User: A phenylalanine on a strand, beside a helix rich in acids and leucines, marks this site on the urease accessory protein UreG from Ligilactobacillus. The binder is a nanobody.

Target: MTKTKTLTLGICGPKDVGKTLLIKRVTEILAHRYTIATLTNGVFTVEKINYVPPTTLEDMDLVDELNLLHLSGKIDLILVERPELQPAKIKTDAVIYLLDASTKSPRLPNLRGLILLNKIDLATYHRIDLATLQAQVAADQDQAEVLLTDLKDNQGLQNIVCWIEKNLENL

Starting nanobody: QVQLVESGGGLVQAEGSLRLSCLVSGDGLFKVLLGWYRQAPGKQREFVARINSGGKTTYADSVRGRFTISKDNSKKTLYLQMGSLQPEDTAVYYCRLGVLGLYWGQGTQVTVSS

Computed backbone of the complex, before any changes:
């Protein structure tokens, strides 16, 4: 069996921070070049593959399906939407962690991936010093980049897409 | 290359039994989610049963208690033991890897006469 390497990214963060919107935007841009699978609430979606009506998968069923996607050689990118900082039972290559820049941010442990300070339009309205916030978040990170974004207006989106493409090329 | 080959279908009288087999070829593919689906003429394909790598089974309500899914890792073969068959079970039965339709077999016809 010939395998193509698959990049698996966790799309993580609190409720309503923009995870679903990020997945939509990334898919809109990259799906014409790459086959993308998305896992949300235990349901996989793949635009280019016919499937039987969705079944919510849990535990080992979910892990088995992820393994099949990797072994198939047919999937380039898997986006896993999760609320926690790191998915507990799902091995990811990196995480894109989203925070709301307009609210008080928790301290994050060292991450492999990206940290997005989203909703900078709202943060600016509340007079938050974005440069100081960005520097504070970045100080805790050895590797992760910290980006300022407003995903509703696609601000910062090109940087996220370029980062994803770089990781796809480095597989 | 991945291949799924179903066998064991046929004609059976109501209340009868059949055992379907599916040979799965391909390295590592027998250690994923495996399942049976069926399609009656003029209907959409429907889920019948699945078994995961840990041996946990899940069944459609319409077959629970009558059908048993199992597998033999050494033979790379997935089974569906069908008992108490009724005319409503008449369909082409397919084995499949996963739930996304990436791989499925050619199907085997099961016909249950009254």
């Amino acid at each position: 069996m010939t395998k193509t390497k698959t990049l698996t990214l966790g799309i993580c963060g609190p409720k309503d921070v923009g995870k679903t919107l990020l997945i939509k935007r990334v898919t809109e841009i990259l799906a014409h070049r790459y086959t993308i699978a998305t896992l949300t609430n235990g349901v996989f979606t793949v635009e280019k593959i016919n499937y039987v009506p969705p079944t919510t998968l849990e535990d080992m069923d979910l892990v088995d399906e992820l393994n099949l996607l990797h072994l198939s050689g047919k999937i380039d990118l898997i986006l896993v939407e999760r609320p926690e900082l790191q998915p507990a039972k799902i091995k990811t290559d990196a995480v894109i962690y989203l925070l709301d820049a307009s609210t008080k941010s928790p301290r994050l442990p060292n991450l492999r991936g990206l940290i997005l300070l989203n909703k900078i339009d709202l943060a600016t309205y509340h007079r938050i010093d974005l440069a100081t916030l960005q520097a504070q978040v970045a100080a805790d990170q050895d590797q992760a980049e910290v980006l300022l974004t407003d995903l509703k207006d696609n601000q910062g989106l090109q940087n996220i897409v370029c980062w994803i493409e770089k990781n796809l090329e480095n597989l | 290359q991945v291949q799924l080959v179903e066998s064991g279908g046929g004609l059976v009288q109501a209340e009868g039994s059949l055992r379907l087999s599916c040979l799965v070829s391909g390295d590592g593919l027998f250690k994923v989610l495996l399942g049976w689906y069926r399609q009656a003429p003029g209907k959409q394909r429907e889920f019948v049963a699945r078994i995961n790598s840990g041996g946990k089974t899940t069944y459609a309500d319409s077959v629970r208690g009558r059908f048993t899914i199992s597998k033999d890792n050494s033979k790379k073969t997935l089974y569906l033991q069908m008992g108490s068959l009724q005319p409503e079970d008449t369909a082409v039965y397919y084995c499949r890897l996963g739930v996304l339709g990436l791989y499925w077999g050619q199907g085997t016809q099961v016909t249950v006469s009254s």

Numbering runs sequentially along each chain, not by an antibody scheme. How do they meet?

Expert: All structures and outcomes here come from computation, not measurement. The nanobody's CDR2 meets the target's Asp61 and Asp64, CDR1 touches its Leu68 and Leu71, and CDR3 reaches its Phe44, Glu65 and Leu69. Each mutant is made from the running best and compared with it.

User: What does L100V do in CDR3?

Expert: Predicted affinity rises, making this the running best. Like leucine, the nanobody's Val100 lies against the target's Phe44, Val46, Glu65 and Leu69, but it adds a backbone hydrogen bond to Glu65. The shorter side chain may let the loop settle closer.

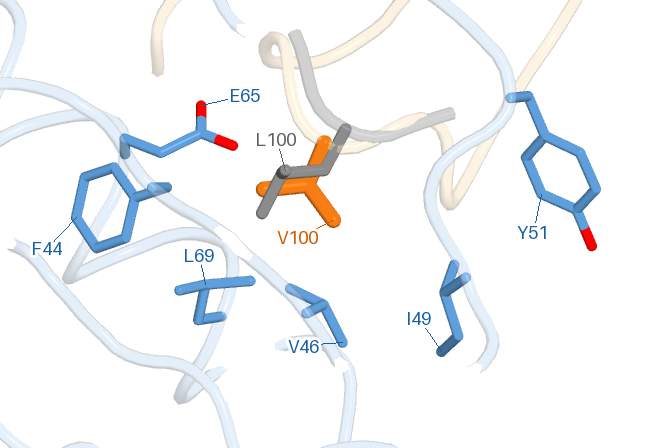
L100V near the target's Phe44, Glu65 and Leu69, with the old side chain gray, the new one orange and target residues blue. Dashes in these pictures mark polar contacts in a single prediction; a bond that most other predictions lack is treated as absent in the text.

User: And V32F, in CDR1?

Expert: Predicted affinity falls, so valine stays. It touches the target's Asn67 and Leu68, and phenylalanine extends that to Asp64 and Leu71. More contact need not mean a better fit: the ring may crowd the helix.

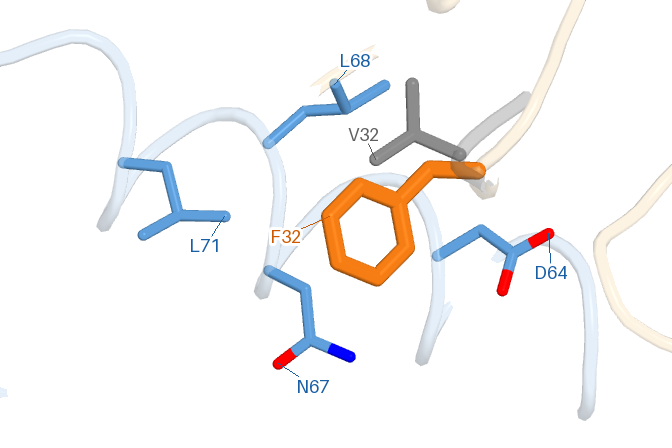
V32F beside the target's Asp64, Asn67, Leu68 and Leu71.

User: What about L29M, in the same loop?

Expert: Predicted affinity holds steady, and the mutation is set aside. Either side chain rests on the target's Leu71, which seems to accept both hydrophobic shapes.

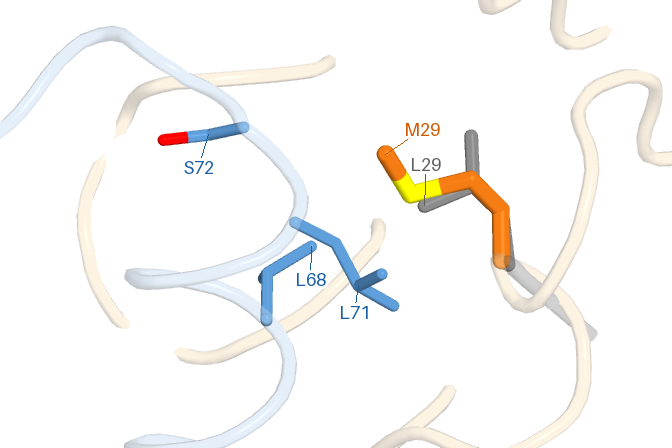
L29M with the target's Leu68, Leu71 and Ser72.

User: How does G101L fare in CDR3?

Expert: It increases predicted affinity and joins L100V in the running best. Glycine only grazes the target's Ile49, whereas leucine packs against its Leu69, probably covering more of the hydrophobic patch.

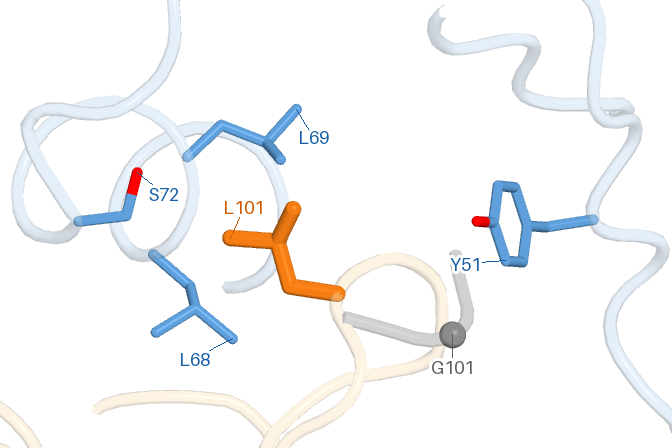
G101L near the target's Tyr51, Leu68 and Leu69.

User: What happens with R50K/V99R/Y103F, across CDR2 and CDR3?

Expert: Predicted affinity falls sharply, and none is kept. The nanobody's Lys50 preserves arginine's salt bridge to the target's Asp61 and hydrogen bond to Thr55, but loses the bond to the Thr56 backbone. Its Arg99 reaches the target's Val52, Pro53 and Pro54 while giving up packing on Glu65, and its Phe103 still touches the target's Leu68. The loss cannot be pinned on one mutation.

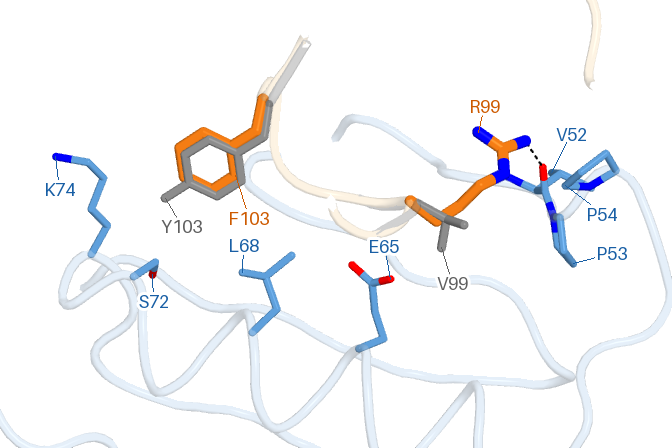
V99R and Y103F with the target's Pro53, Pro54, Glu65 and Leu68.

User: And V99I alone?

Expert: Predicted affinity is essentially unchanged, so the running best stands. Isoleucine keeps valine's packing and backbone hydrogen bond with the target's Glu65 and also reaches Leu57. The extra carbon fits without evident benefit.

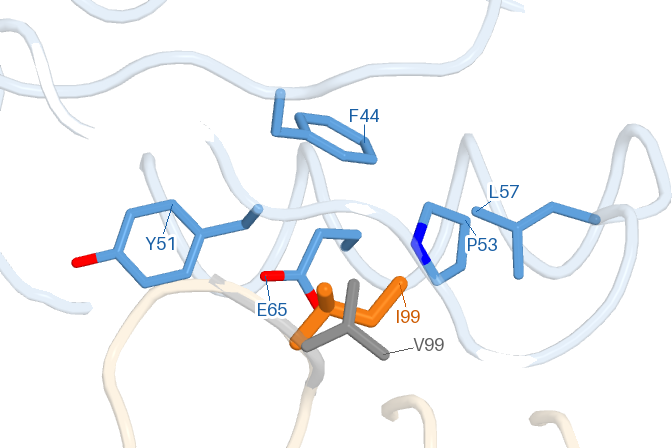
V99I beside the target's Leu57 and Glu65.

User: What about T58K/V100S/L101G, in CDR2 and CDR3?

Expert: There is a large decrease in predicted affinity, and the mutant is dropped. The nanobody's Ser100 keeps the backbone bond to the target's Glu65 but loses valine's packing, including on Phe44, Tyr51 and Leu69. Its Gly101 also lets go of Leu69, and its Lys58 finds no lasting partner where threonine brushed the target's Thr55. Lost hydrophobic contact is the likely cause.

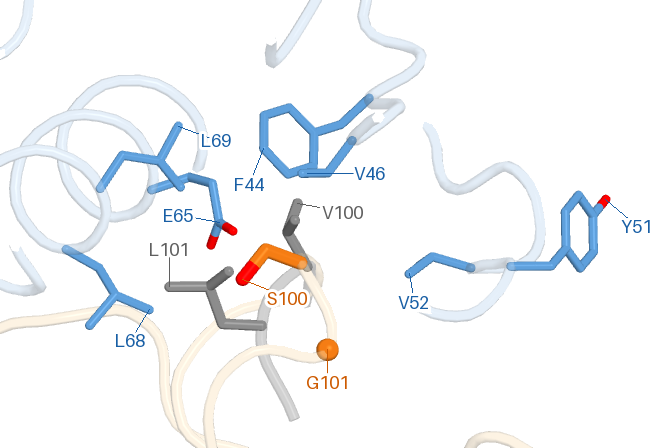
V100S and L101G near the target's Phe44, Tyr51 and Leu69.

User: What does S53E do in CDR2?

Expert: Predicted affinity falls steeply, so serine stays. Serine hydrogen-bonds to the target's Asp64 through both backbone and side chain, while the mutant yields no reliable binding pose. Glutamate would put a longer, negative side chain beside that acid.

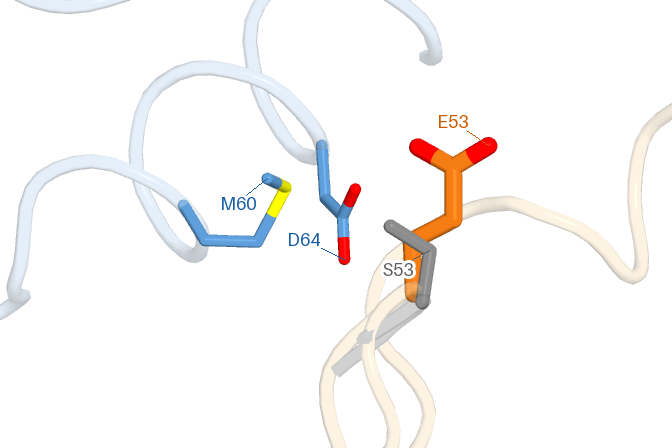
S53E laid onto the earlier design's pose, with the target's Met60 and Asp64.

User: And the uncharged S53N?

Expert: This too greatly decreases predicted affinity and is discarded, again without a dependable pose. Charge therefore seems not to be the whole explanation. Asparagine can donate hydrogen bonds, but may be too bulky to meet the target's Asp64 as serine does.

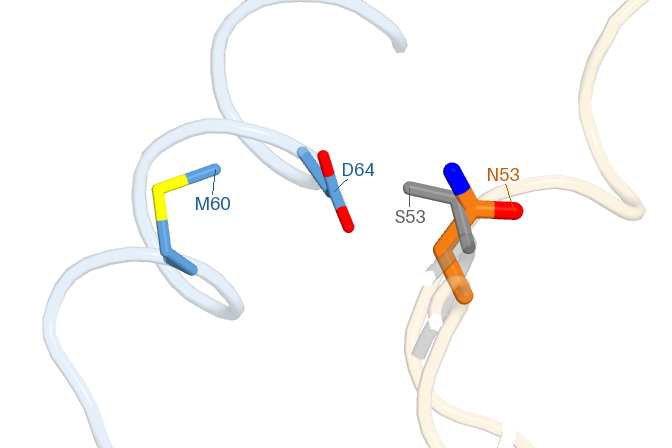
S53N with the target's Met60 and Asp64.

User: How about R50L, also in CDR2?

Expert: Predicted affinity falls a long way, and arginine is retained. The mutant cannot be placed with confidence. Leucine can form neither the salt bridge to the target's Asp61 nor the hydrogen bonds to Thr55 and Thr56, which suggests that this network anchors the nanobody.

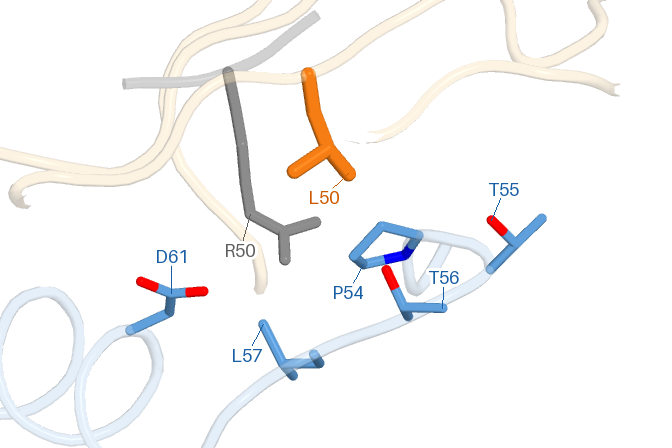
R50L near the target's Thr55, Thr56 and Asp61.

User: What comes of G28D/V100L/L101G, in CDR1 and CDR3?

Expert: Predicted affinity decreases, leaving the running best as it is. The nanobody's Asp28, like glycine, hardly meets the target's Leu71. Its Leu100 trades the target's Tyr51 for Val46, and its Gly101 loses Leu69. Undoing both earlier gains plausibly explains the decline, although the aspartate's share is unknown.

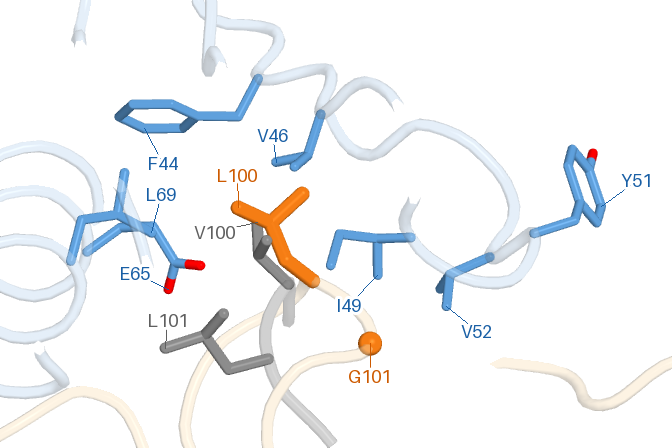
V100L and L101G with the target's Phe44, Val46, Tyr51 and Leu69.

User: And G28N/S53N/L101V, one in each CDR?

Expert: Predicted affinity falls heavily, and all three are dropped. No trustworthy pose emerges to show their contacts. S53N does similar damage alone, so this says little about the other two.

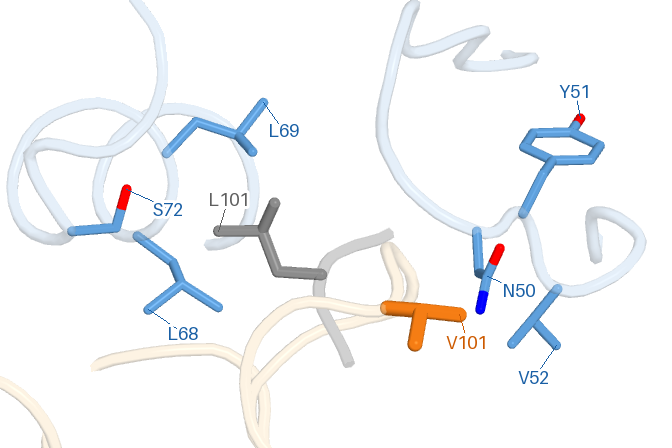
L101V near the target's Tyr51, Leu68 and Leu69.

User: What does L33F do in CDR1?

Expert: It sharply decreases predicted affinity, so leucine remains. Leucine rests against the target's Asp61, and with phenylalanine the pose becomes uncertain. A rigid ring may not fit so near the salt bridge.

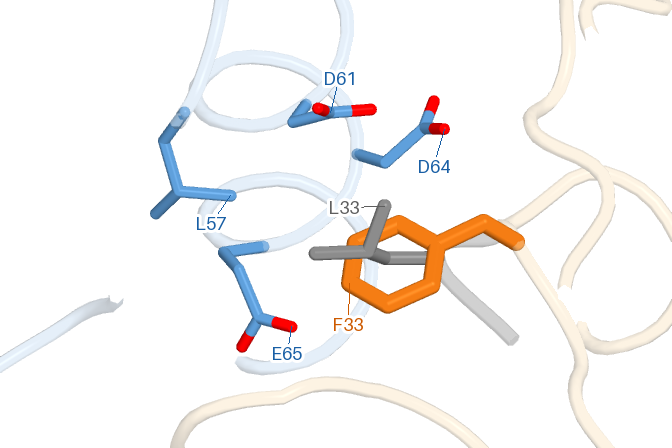
L33F beside the target's Asp61, Asp64 and Glu65.

User: What about K56R, in CDR2?

Expert: Predicted affinity stays about level, and lysine is kept. Both side chains form a salt bridge with the target's Glu58, so either positive group appears to serve.

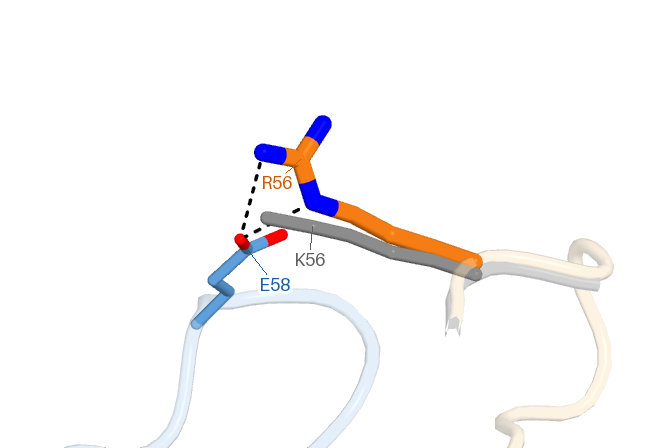
K56R with the target's Glu58.

User: How does L29M/S53T/V99I fare, across all three CDRs?

Expert: Predicted affinity rises, and this becomes the running best. The nanobody's Thr53 keeps both hydrogen bonds to the target's Asp64 and adds packing against it. Its Ile99 gains the target's Phe44 and Pro53, its Met29 stays on the target's Leu71, and its Lys31 gains a backbone hydrogen bond to the target's Asn67. L29M and V99I each do little alone, which points toward threonine, but the three may act together.

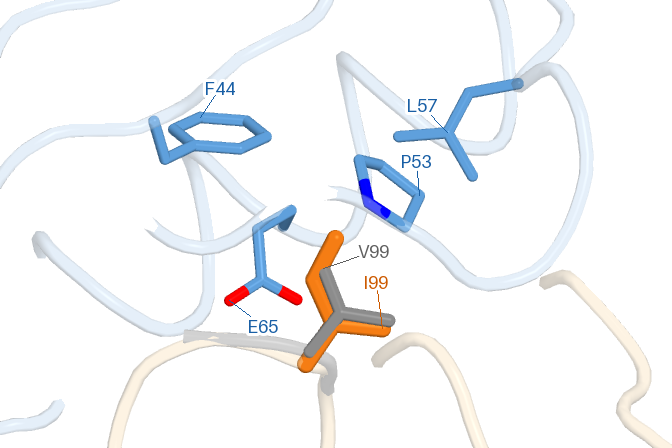
V99I near the target's Phe44, Pro53 and Glu65.

User: And N52Y, in CDR2?

Expert: Predicted affinity falls markedly, so asparagine stays. It hydrogen-bonds to the target's Glu58 and Asp61 and lies against Met60, whereas tyrosine gives no convincing pose. The ring is probably too large to reproduce those close bonds.

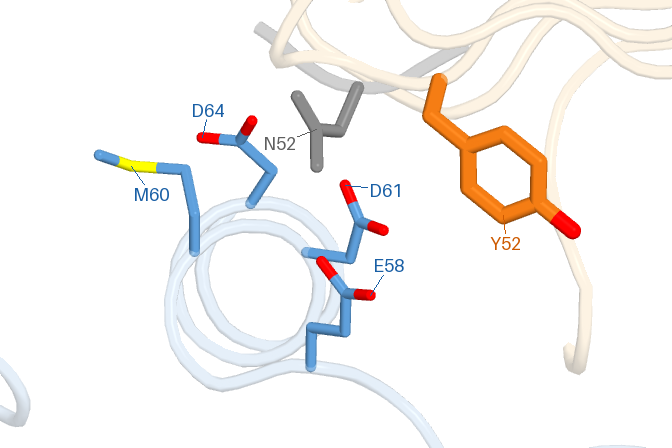
N52Y among the target's Glu58, Met60 and Asp61.

User: What does G98W do in CDR3?

Expert: Predicted affinity decreases greatly, and the mutation is discarded, with no reliable pose to inspect. Glycine only skims the target's Glu65 and Leu68. There may be no room for tryptophan, or the loop may need glycine's flexibility.

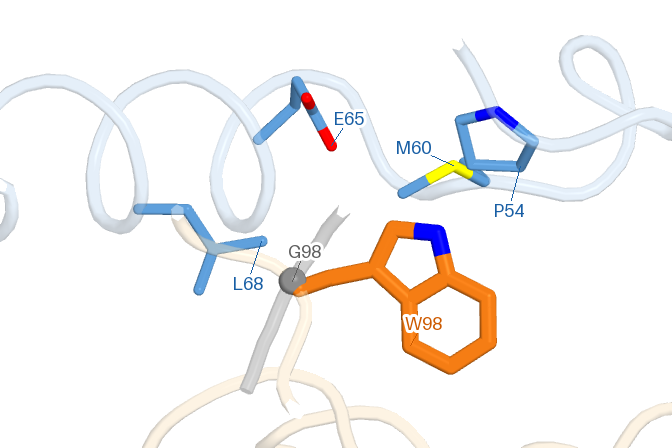
G98W beside the target's Glu65 and Leu68.

User: What about T53A, in CDR2?

Expert: Predicted affinity falls steeply, the pose is in doubt, and threonine stays. Alanine is small enough but lacks the hydroxyl that bonds to the target's Asp64. Alongside the glutamate and asparagine results, this suggests the position needs both compactness and that hydroxyl.

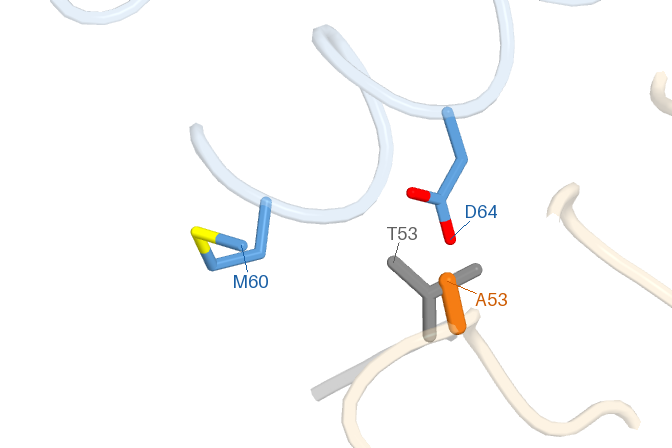
T53A with the target's Met60 and Asp64.

User: Which design is best overall?

Expert: The one carrying L29M/S53T/V99I/L100V/G101L. Its predicted affinity is far above the starting nanobody's, though the modelled interface is only moderately confident.

Final nanobody: QVQLVESGGGLVQAEGSLRLSCLVSGDGMFKVLLGWYRQAPGKQREFVARINTGGKTTYADSVRGRFTISKDNSKKTLYLQMGSLQPEDTAVYYCRLGIVLLYWGQGTQVTVSS

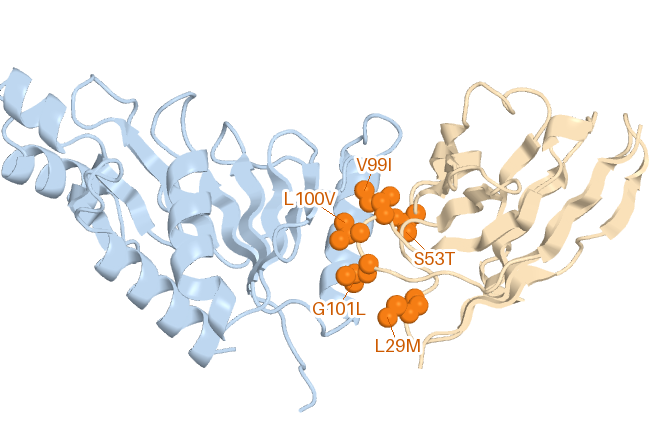
The whole final complex, with the target pale blue, the nanobody pale orange and side chains that differ from the start as orange spheres.

User: So what does this target want from a binder?

Expert: The predictions favor precise polar contacts on the target's acids, beside compact hydrophobic packing. On the polar side, that means the nanobody's Arg50 and Asn52 against the target's Asp61, threonine or serine at nanobody position 53 against the target's Asp64, and lysine or arginine at position 56 near the target's Glu58.

On the hydrophobic side, they favor the nanobody's Val100 against the target's Phe44, Tyr51 and Leu69, with its Leu101 also covering Leu69. Valine or isoleucine suits nanobody position 99, whose backbone, like that of Val100, bonds to the target's Glu65. Leucine or methionine serves at position 29, on the target's Leu71.

They disfavor aromatic rings at nanobody positions 32, 33, 52 and 98, losing the arginine at 50 or the hydroxyl at 53, and stripping the hydrophobic side chains from 100 and 101.